Biochemist: A tyrosine flanked by glycine and serine marks one loop of this site, on an SMI1 / KNR4 family protein from Bacillota.

The target sequence is MSYKDYKKAVELIEKNKEGLYKSDGASIEAINLAEEMLDLKFSKLYREFLLSFGALSFNGEEIFGIVSSEDLTIKGEPNGIWLTLKERESSNLPNNLIVIYNTGYSELLCLDYNNVNKENEPRVVLFVPGVDLEYQTYEVISDDLGSFLLDRVNFALGSNLGID

The starting minibinder, 88 residues long, is MVDDEEVRELFLEEKPEGVKDDEIERIFEKYRELKEVVEEMGLDEELEEVLKIAGEEVREGRAREGLDYLRKELKPFDREAVFYQARR

The two are predicted to dock like this:
């Protein structure tokens, strides 16, 4: 289910490349170093995303990842490795979360490695910087990265239907 | 030249209803981080224009509109700055 959604999202992106910005895919060495820096083992779908895209922007919808295999610490939100480390320091982001999306309203969406679906893929959950940890709900937004990516791609394509 | 500290203080004083000081502080932290890279890219005038427009909205009593404009317009600069650094 999650892998089907991921492949469908990639097909839609490839059919609509005009709005696509991506980095070069991350090297295996960069992914391994990122796992070491975050002290997490990335799931199959996130690893595939990093290998294929690195980080992705599609019609204004940005999914964070690795933007440079040579420098995992480049400052900026499309760099999910840097942002996750920054939020651990500044907002007490739990170590089981990897930030993949910013809603634009000071809310972050994260892969939660303590909350996996039947396919052993982390669910996408809400984290709100500045809210004490005891009040975080970690509301499930999507069942995994594949479903999340497909939803964002469909949203981005729907947003362009009435725009020149 | 637009003074980002002046505009930050203006947003804090004329803060839209329901917006926390921390939200404003995070936006201006991002602006300052972007400024260094954007100068290397030769786009500092474009970035300053965004801040100028946001500040004018606040001064005209449209602080919500100014904040929304600032959030929206900083996003492409953040993306471009990150990809610029990745390529150099």
């Amino acid at each position: 289910m999650s892998y089907k959604d991921y492949k469908k999202a990639v097909e839609l992106i490839e059919k609509n490349k005009e709005g696509l910005y991506k980095s070069d895919g991350a090297s295996i060495e960069a992914i391994n170093l990122a796992e070491e820096m975050l002290d997490l083992k990335f799931s199959k779908l996130y690893r595939e995303f990093l290998l294929s895209f690195g980080a992705l922007s599609f019609n204004g919808e940005e999914i964070f990842g690795i933007v440079s295999s040579e420098d995992l610490t480049i400052k900026g939100e499309p760099n999910g490795i840097w942002l996750t480390l920054k939020e651990r320091e500044s907002s007490n982001l739990p170590n089981n979360l990897i930030v993949i999306y910013n809603t634009g309203y000071s809310e972050l969406l994260c892969l939660d490695y303590n909350n996996v679906n039947k396919e052993n893929e982390p669910r996408v959950v809400l984290f709100v910087p500045g809210v004490d940890l005891e009040y975080q709900t970690y509301e499930v937004i999507s069942d995994d990265l594949g479903s999340f990516l497909l939803d964002r791609v469909n949203f981005a394509l729907g947003s362009n239907l009435g725009i020149d | 030249m637009v003074d980002d500290e002046e505009v930050r203080e203006l947003f804090l004083e004329e803060k839209p209803e329901g917006v926390k000081d921390d939200e404003i502080e995070r936006i201006f932290e991002k602006y300052r981080e972007l400024k260094e890279v954007v100068e290397e890219m030769g786009l500092d005038e474009e970035l300053e224009e965004v801040l100028k427009i946001a500040g004018e909205e606040v001064r005209e009593g449209r602080a919500r509109e100014g904040l929304d404009y600032l959030r929206k317009e900083l996003k492409p600069f953040d993306r471009e700055a990150v990809f610029y650094q990745a390529r150099r």

How do they meet?

Structural biologist: Mainly through the binder's second and fourth helices. Nothing here is measured in a lab; every structure and outcome is a computed prediction. Each mutant is compared with the running best, initially the starting design.

Biochemist: In binder helix 2, Glu29 grazes target Lys86 and Glu33 grazes target Trp82. Suppose I claim that Glu29Tyr+Glu33Lys is a better binder. Do you agree?

Structural biologist: I disagree; it is predicted to bind far worse, with no reliable placement on the target. Losing two negative charges and adding a positive one near Lys86 may be unfavorable, but the mutations can't be judged separately.

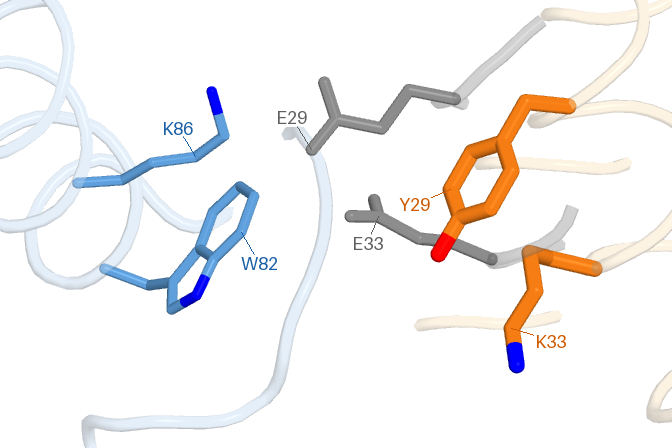
Glu29Tyr+Glu33Lys beside target Trp82 and Lys86, with old side chains gray, new ones orange and target residues blue. Only one of the repeated predictions is pictured each time, with dashes for its possible hydrogen bonds; some don't hold up in repeat predictions, and the text doesn't count them.

Biochemist: Binder Glu23, in helix 2, rests against target Ser106, while Asp78, in helix 4, lies near the similarly charged target Glu77. Does Glu23Leu+Asp78Arg bind more tightly?

Structural biologist: No, far less tightly, the prediction says. No convincing complex forms. Arginine might seem to complement Glu77, but without a dependable structure, the contacts can't explain the loss.

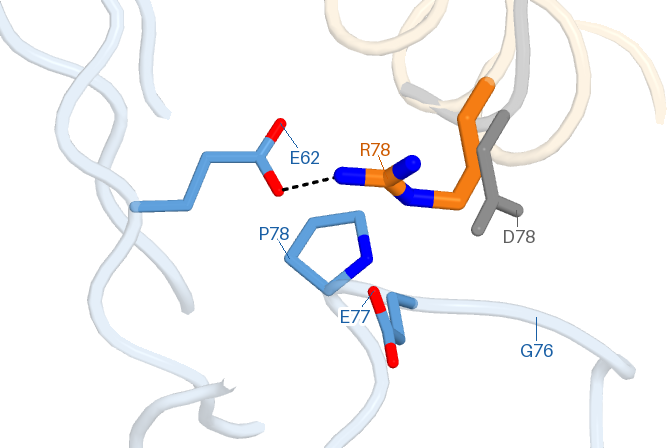
Asp78Arg near target Glu62, Gly76, Glu77 and Pro78.

Biochemist: Binder Asp4, in helix 1, and Asp22, in helix 2, have no consistent target partner. Explain what Asp4Glu+Asp22Asn does.

Structural biologist: It enhances predicted binding and becomes the running best. Asn22 hydrogen-bonds to the backbone of target Pro129, while Glu4 still lacks a partner. Unlike a carboxylate, an amide can donate a hydrogen bond to a backbone carbonyl. That could explain the gain, though neither mutation is tested alone.

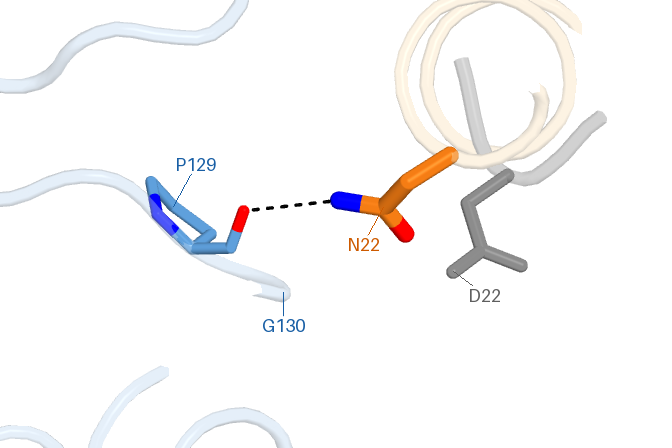
Asp22Asn beside target Pro129 and Gly130.

Biochemist: Arg71, in binder helix 4, hydrogen-bonds to the backbone of target Gly104 and lies against both it and the loop tyrosine, Tyr105. My claim is that Arg71Ser binds better.

Structural biologist: Agreed, it is predicted to bind better, and it carries forward. Serine keeps the hydrogen bond and the Tyr105 contact, and binder Val19, Glu23 and Ile27 now reach that tyrosine too. The shorter side chain probably lets the ring settle between the helices.

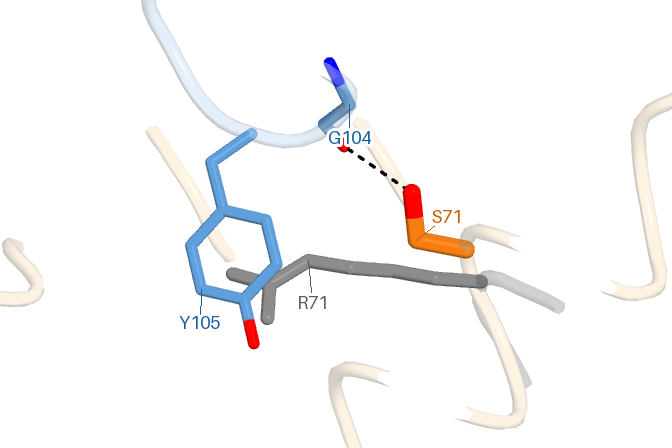
Arg71Ser beside target Gly104 and Tyr105.

Biochemist: Further along helix 4, Val82 nestles among target Val67, Ile74, Gly76 and Pro78. Binder Gln85 touches Ile74 and hydrogen-bonds to the backbone of target Lys75. Is Val82Phe+Gln85Met tighter?

Structural biologist: No, modelled binding is much weaker, and the binder's position becomes uncertain. Phenylalanine may overfill the valine's niche, and methionine can't replace the amide's hydrogen bond. Either or both could matter.

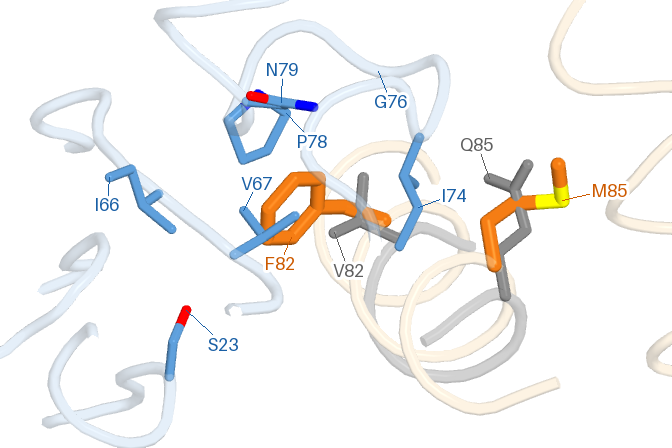
Val82Phe+Gln85Met laid onto the earlier design's pose, near target Val67, Ile74, Gly76 and Pro78.

Biochemist: On the same helix, Asp68 hydrogen-bonds to target Tyr105, and Gln85 meets target Ile74 and Lys75. What does Asp68Trp+Gln85Tyr do?

Structural biologist: It severely impairs computed binding, leaving no trustworthy arrangement of the complex. Two hydrogen-bonding residues give way to large rings, so crowding and lost polar contacts are both plausible, at either position.

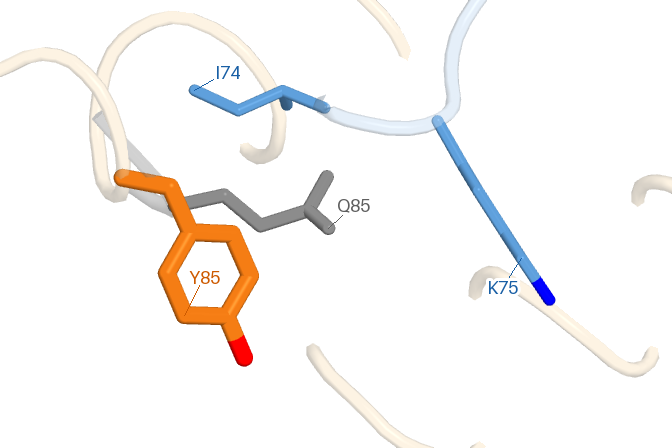
Gln85Tyr beside target Ile74 and Lys75.

Biochemist: Binder Glu23 now leans on target Tyr105, and Arg79, in helix 4, on target Tyr21. Glu23Tyr+Arg79Gln beats the running best: agree or disagree?

Structural biologist: Disagree; it is expected to bind far worse. The binder shifts, putting Tyr23 against target Ser106 and Gln79 against target Glu62. New contacts form with target Asn102 and Val67, but binder Val19 and Ile27 leave Tyr105, and Asn22 loses its hydrogen bond. That looks like a poor trade, and either mutation could drive it.

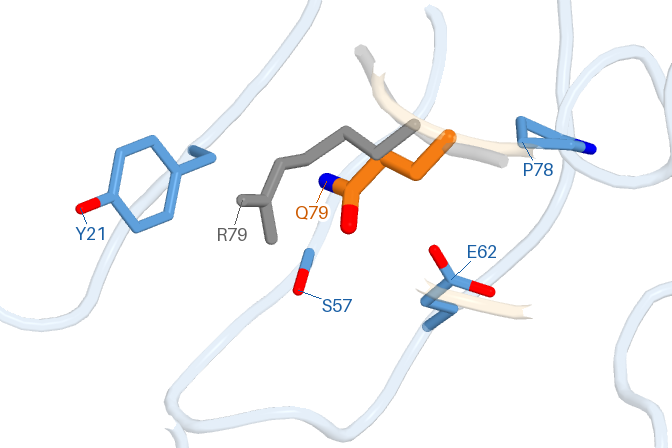
Arg79Gln among target Tyr21, Ser57, Glu62 and Pro78.

Biochemist: Binder Asp78 touches target Pro78 and remains close to Glu77. Does Asp78Gly hold the target more tightly?

Structural biologist: Yes, more tightly in the prediction, making it the running best. Gly78 only brushes Glu77, and binder Lys75 gains a hydrogen bond to the backbone of target Gly60, although binder Lys30 loses its packing against Glu77. Relieving repulsion between carboxylates probably outweighs glycine's usual cost in a helix.

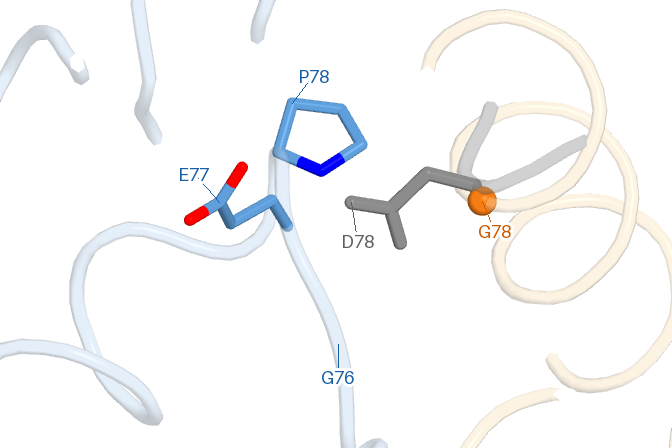
Asp78Gly beside target Gly76, Glu77 and Pro78.

Biochemist: In this design, binder Glu33 forms a salt bridge with target Lys86. Explain the effect of Glu33Gln.

Structural biologist: It leaves predicted binding about unchanged, so Glu33 stays. Gln33 lies against target Trp82 instead. Either that contact compensates or the salt bridge contributes little.

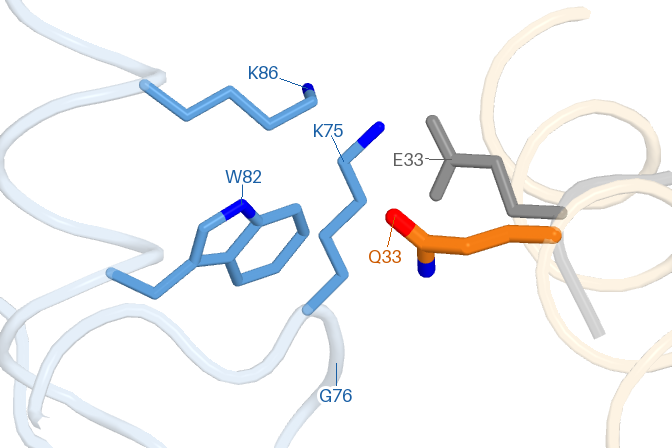
Glu33Gln near target Trp82 and Lys86.

Biochemist: Binder Ser71 bonds to the target's Gly104 backbone and touches Tyr105. Would you agree that the reversal, Ser71Arg, binds better?

Structural biologist: I disagree; it is modelled to bind worse. Arginine keeps the hydrogen bond, but binder Val19 and Leu67 lose contact with Tyr105. This supports the idea that a small residue here lets its neighbors close around the ring.

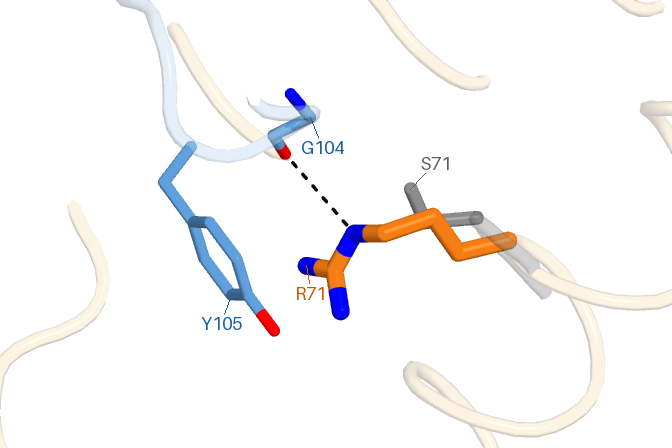
Ser71Arg beside target Gly104 and Tyr105.

Biochemist: Val19 reaches target Tyr105 from a binder loop. Does Val19Tyr bind more tightly?

Structural biologist: No, its expected binding is far weaker. Tyr19 still touches Tyr105, but binder Leu67 loses its contact with that residue and Asp68 its hydrogen bond. The extra bulk seems to disrupt the fit around the target's tyrosine.

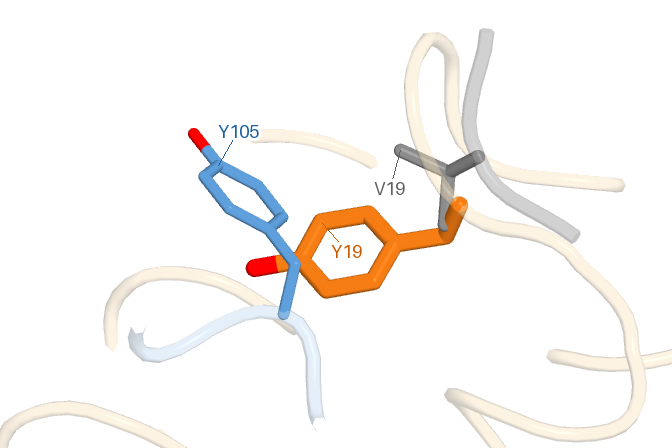
Val19Tyr beside target Tyr105.

Biochemist: Return to binder Val82, surrounded by target Val67, Ile74, Gly76 and Pro78. What does Val82Met alone do?

Structural biologist: It greatly impairs predicted binding, and no dependable binding position emerges. Methionine is hydrophobic too, so shape is the likely issue. A niche suited to compact, branched valine would also fit the earlier phenylalanine result.

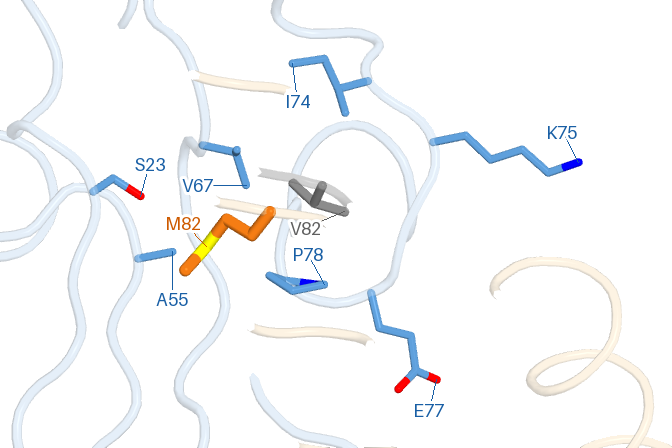
Val82Met among target Ser23, Val67, Ile74 and Pro78.

Biochemist: Ala86, near the end of binder helix 4, only skims target Val67, Ser68 and Ile74. I propose that Ala86Trp is a better binder.

Structural biologist: I disagree; computed binding is far worse. Tryptophan hydrogen-bonds to Ser68 and presses against Ser68 and Ile74, so the contacts don't explain the drop. Added contacts need not make a better design.

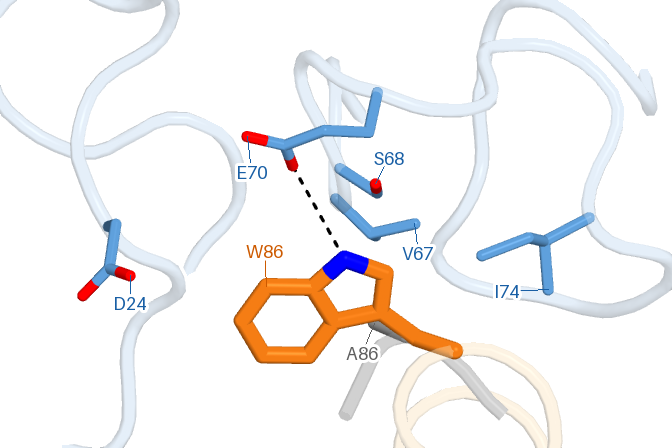
Ala86Trp near target Val67, Ser68 and Ile74.

Biochemist: Arg26, in binder helix 2, makes a salt bridge with target Glu87, hydrogen-bonds to Ser106, and lies along Ser106 and Pro129. Is Arg26Gln tighter?

Structural biologist: No, it is predicted to bind much less tightly. Glutamine keeps the Ser106 contacts but loses Glu87 and Pro129, and binder Glu33 loses its bridge to target Lys86. Arginine's charge and reach probably both count here.

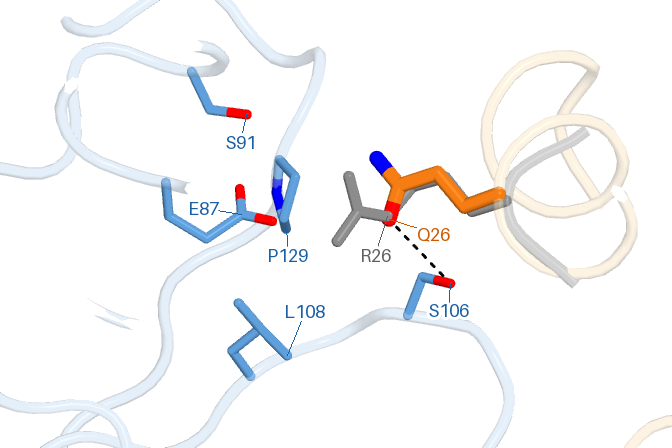
Arg26Gln among target Glu87, Ser106 and Pro129.

Biochemist: One helical turn along, binder Glu29 also forms a salt bridge with target Lys86. Explain what Glu29Gln does.

Structural biologist: It leaves modelled binding essentially unchanged and isn't kept. Gln29 has no lasting target contact. Each bridge to Lys86 appears dispensable on its own, perhaps because exposed charges are already well satisfied by water.

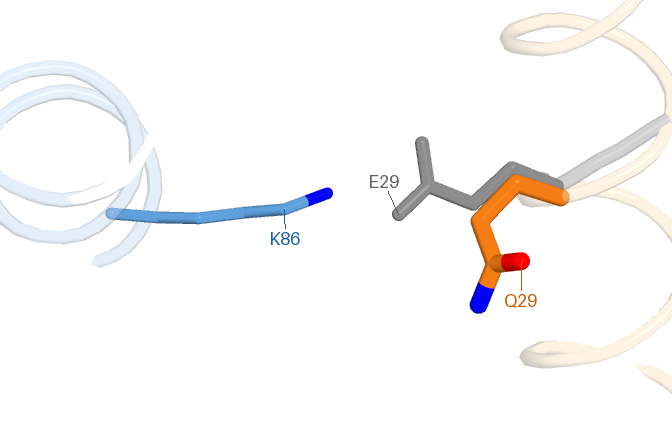
Glu29Gln beside target Lys86.

Biochemist: Binder Glu23 touches target Tyr105 but sits near the negative charge of target Glu107. Say I claim that Glu23Leu alone binds better.

Structural biologist: I disagree; predicted binding is about equal, and Glu23 stays. Leucine keeps the Tyr105 contact and binder Arg79 gains one with target Pro78, but Val19 and Leu67 leave the tyrosine and Glu33 loses its salt bridge. Gains and losses may cancel. This points toward Asp78Arg as the trouble in the earlier double mutant, though the background differs.

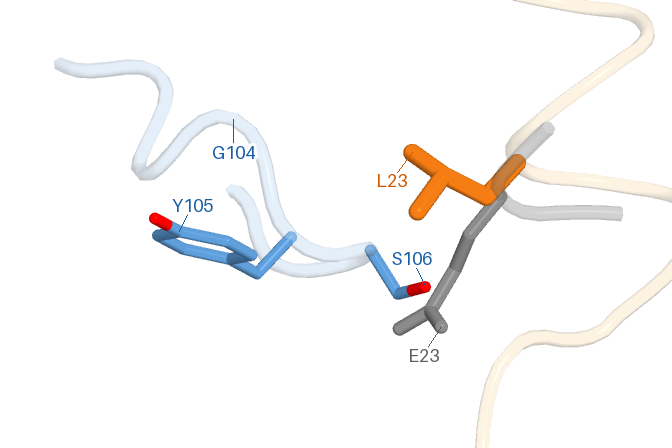
Glu23Leu beside target Gly104, Tyr105 and Ser106.

Biochemist: With that same glutamate against Tyr105 and near Glu107, does Glu23Lys bind more tightly?

Structural biologist: No, less tightly, by the prediction. Lysine keeps Tyr105, touches Glu107 and forms a salt bridge with it. Those contacts look favorable and leave the loss unexplained.

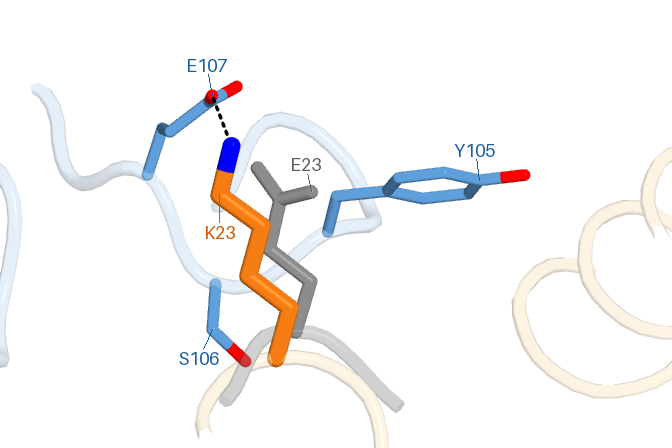
Glu23Lys beside target Tyr105, Ser106 and Glu107.

Biochemist: Which design is best overall?

Structural biologist: The one carrying Asp4Glu+Asp22Asn+Arg71Ser+Asp78Gly. It is predicted to bind far better than the start, with a confidently modelled interface.

Its sequence is MVDEEEVRELFLEEKPEGVKDNEIERIFEKYRELKEVVEEMGLDEELEEVLKIAGEEVREGRAREGLDYLSKELKPFGREAVFYQARR

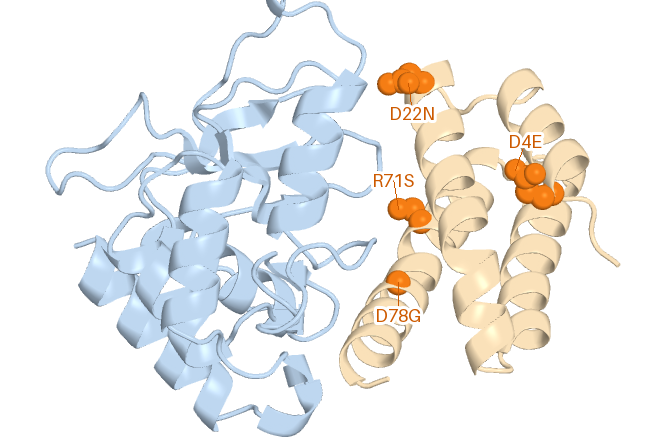
The whole final complex, with the target pale blue, the binder pale orange and side chains that differ from the start as orange spheres.

Biochemist: So what does this target want from a binder?

Structural biologist: The predictions favor a close fit around target Tyr105. Binder Val19, Glu23, Ile27 and Leu67 line it, Asp68 supplies a hydrogen bond, and a small serine at 71 seems to leave room while bonding to the target's Gly104 backbone. On helix 2, they favor long, positive Arg26 facing target Glu87, and probably an amide at 22 for the target's Pro129 backbone. Either Glu29 or Glu33 can become glutamine with little effect.

On helix 4, they favor compact, hydrophobic Val82 among target Val67, Ile74 and Pro78, and glycine over aspartate at 78, beside target Glu77. Binder Lys75, Arg79, Phe83 and Gln85 extend that surface, though their individual importance is untested. They disfavor tyrosine at 19, arginine at 71, methionine at 82 and tryptophan at 86, all bulkier than the preferred residues, and lysine at 23 despite its salt bridge.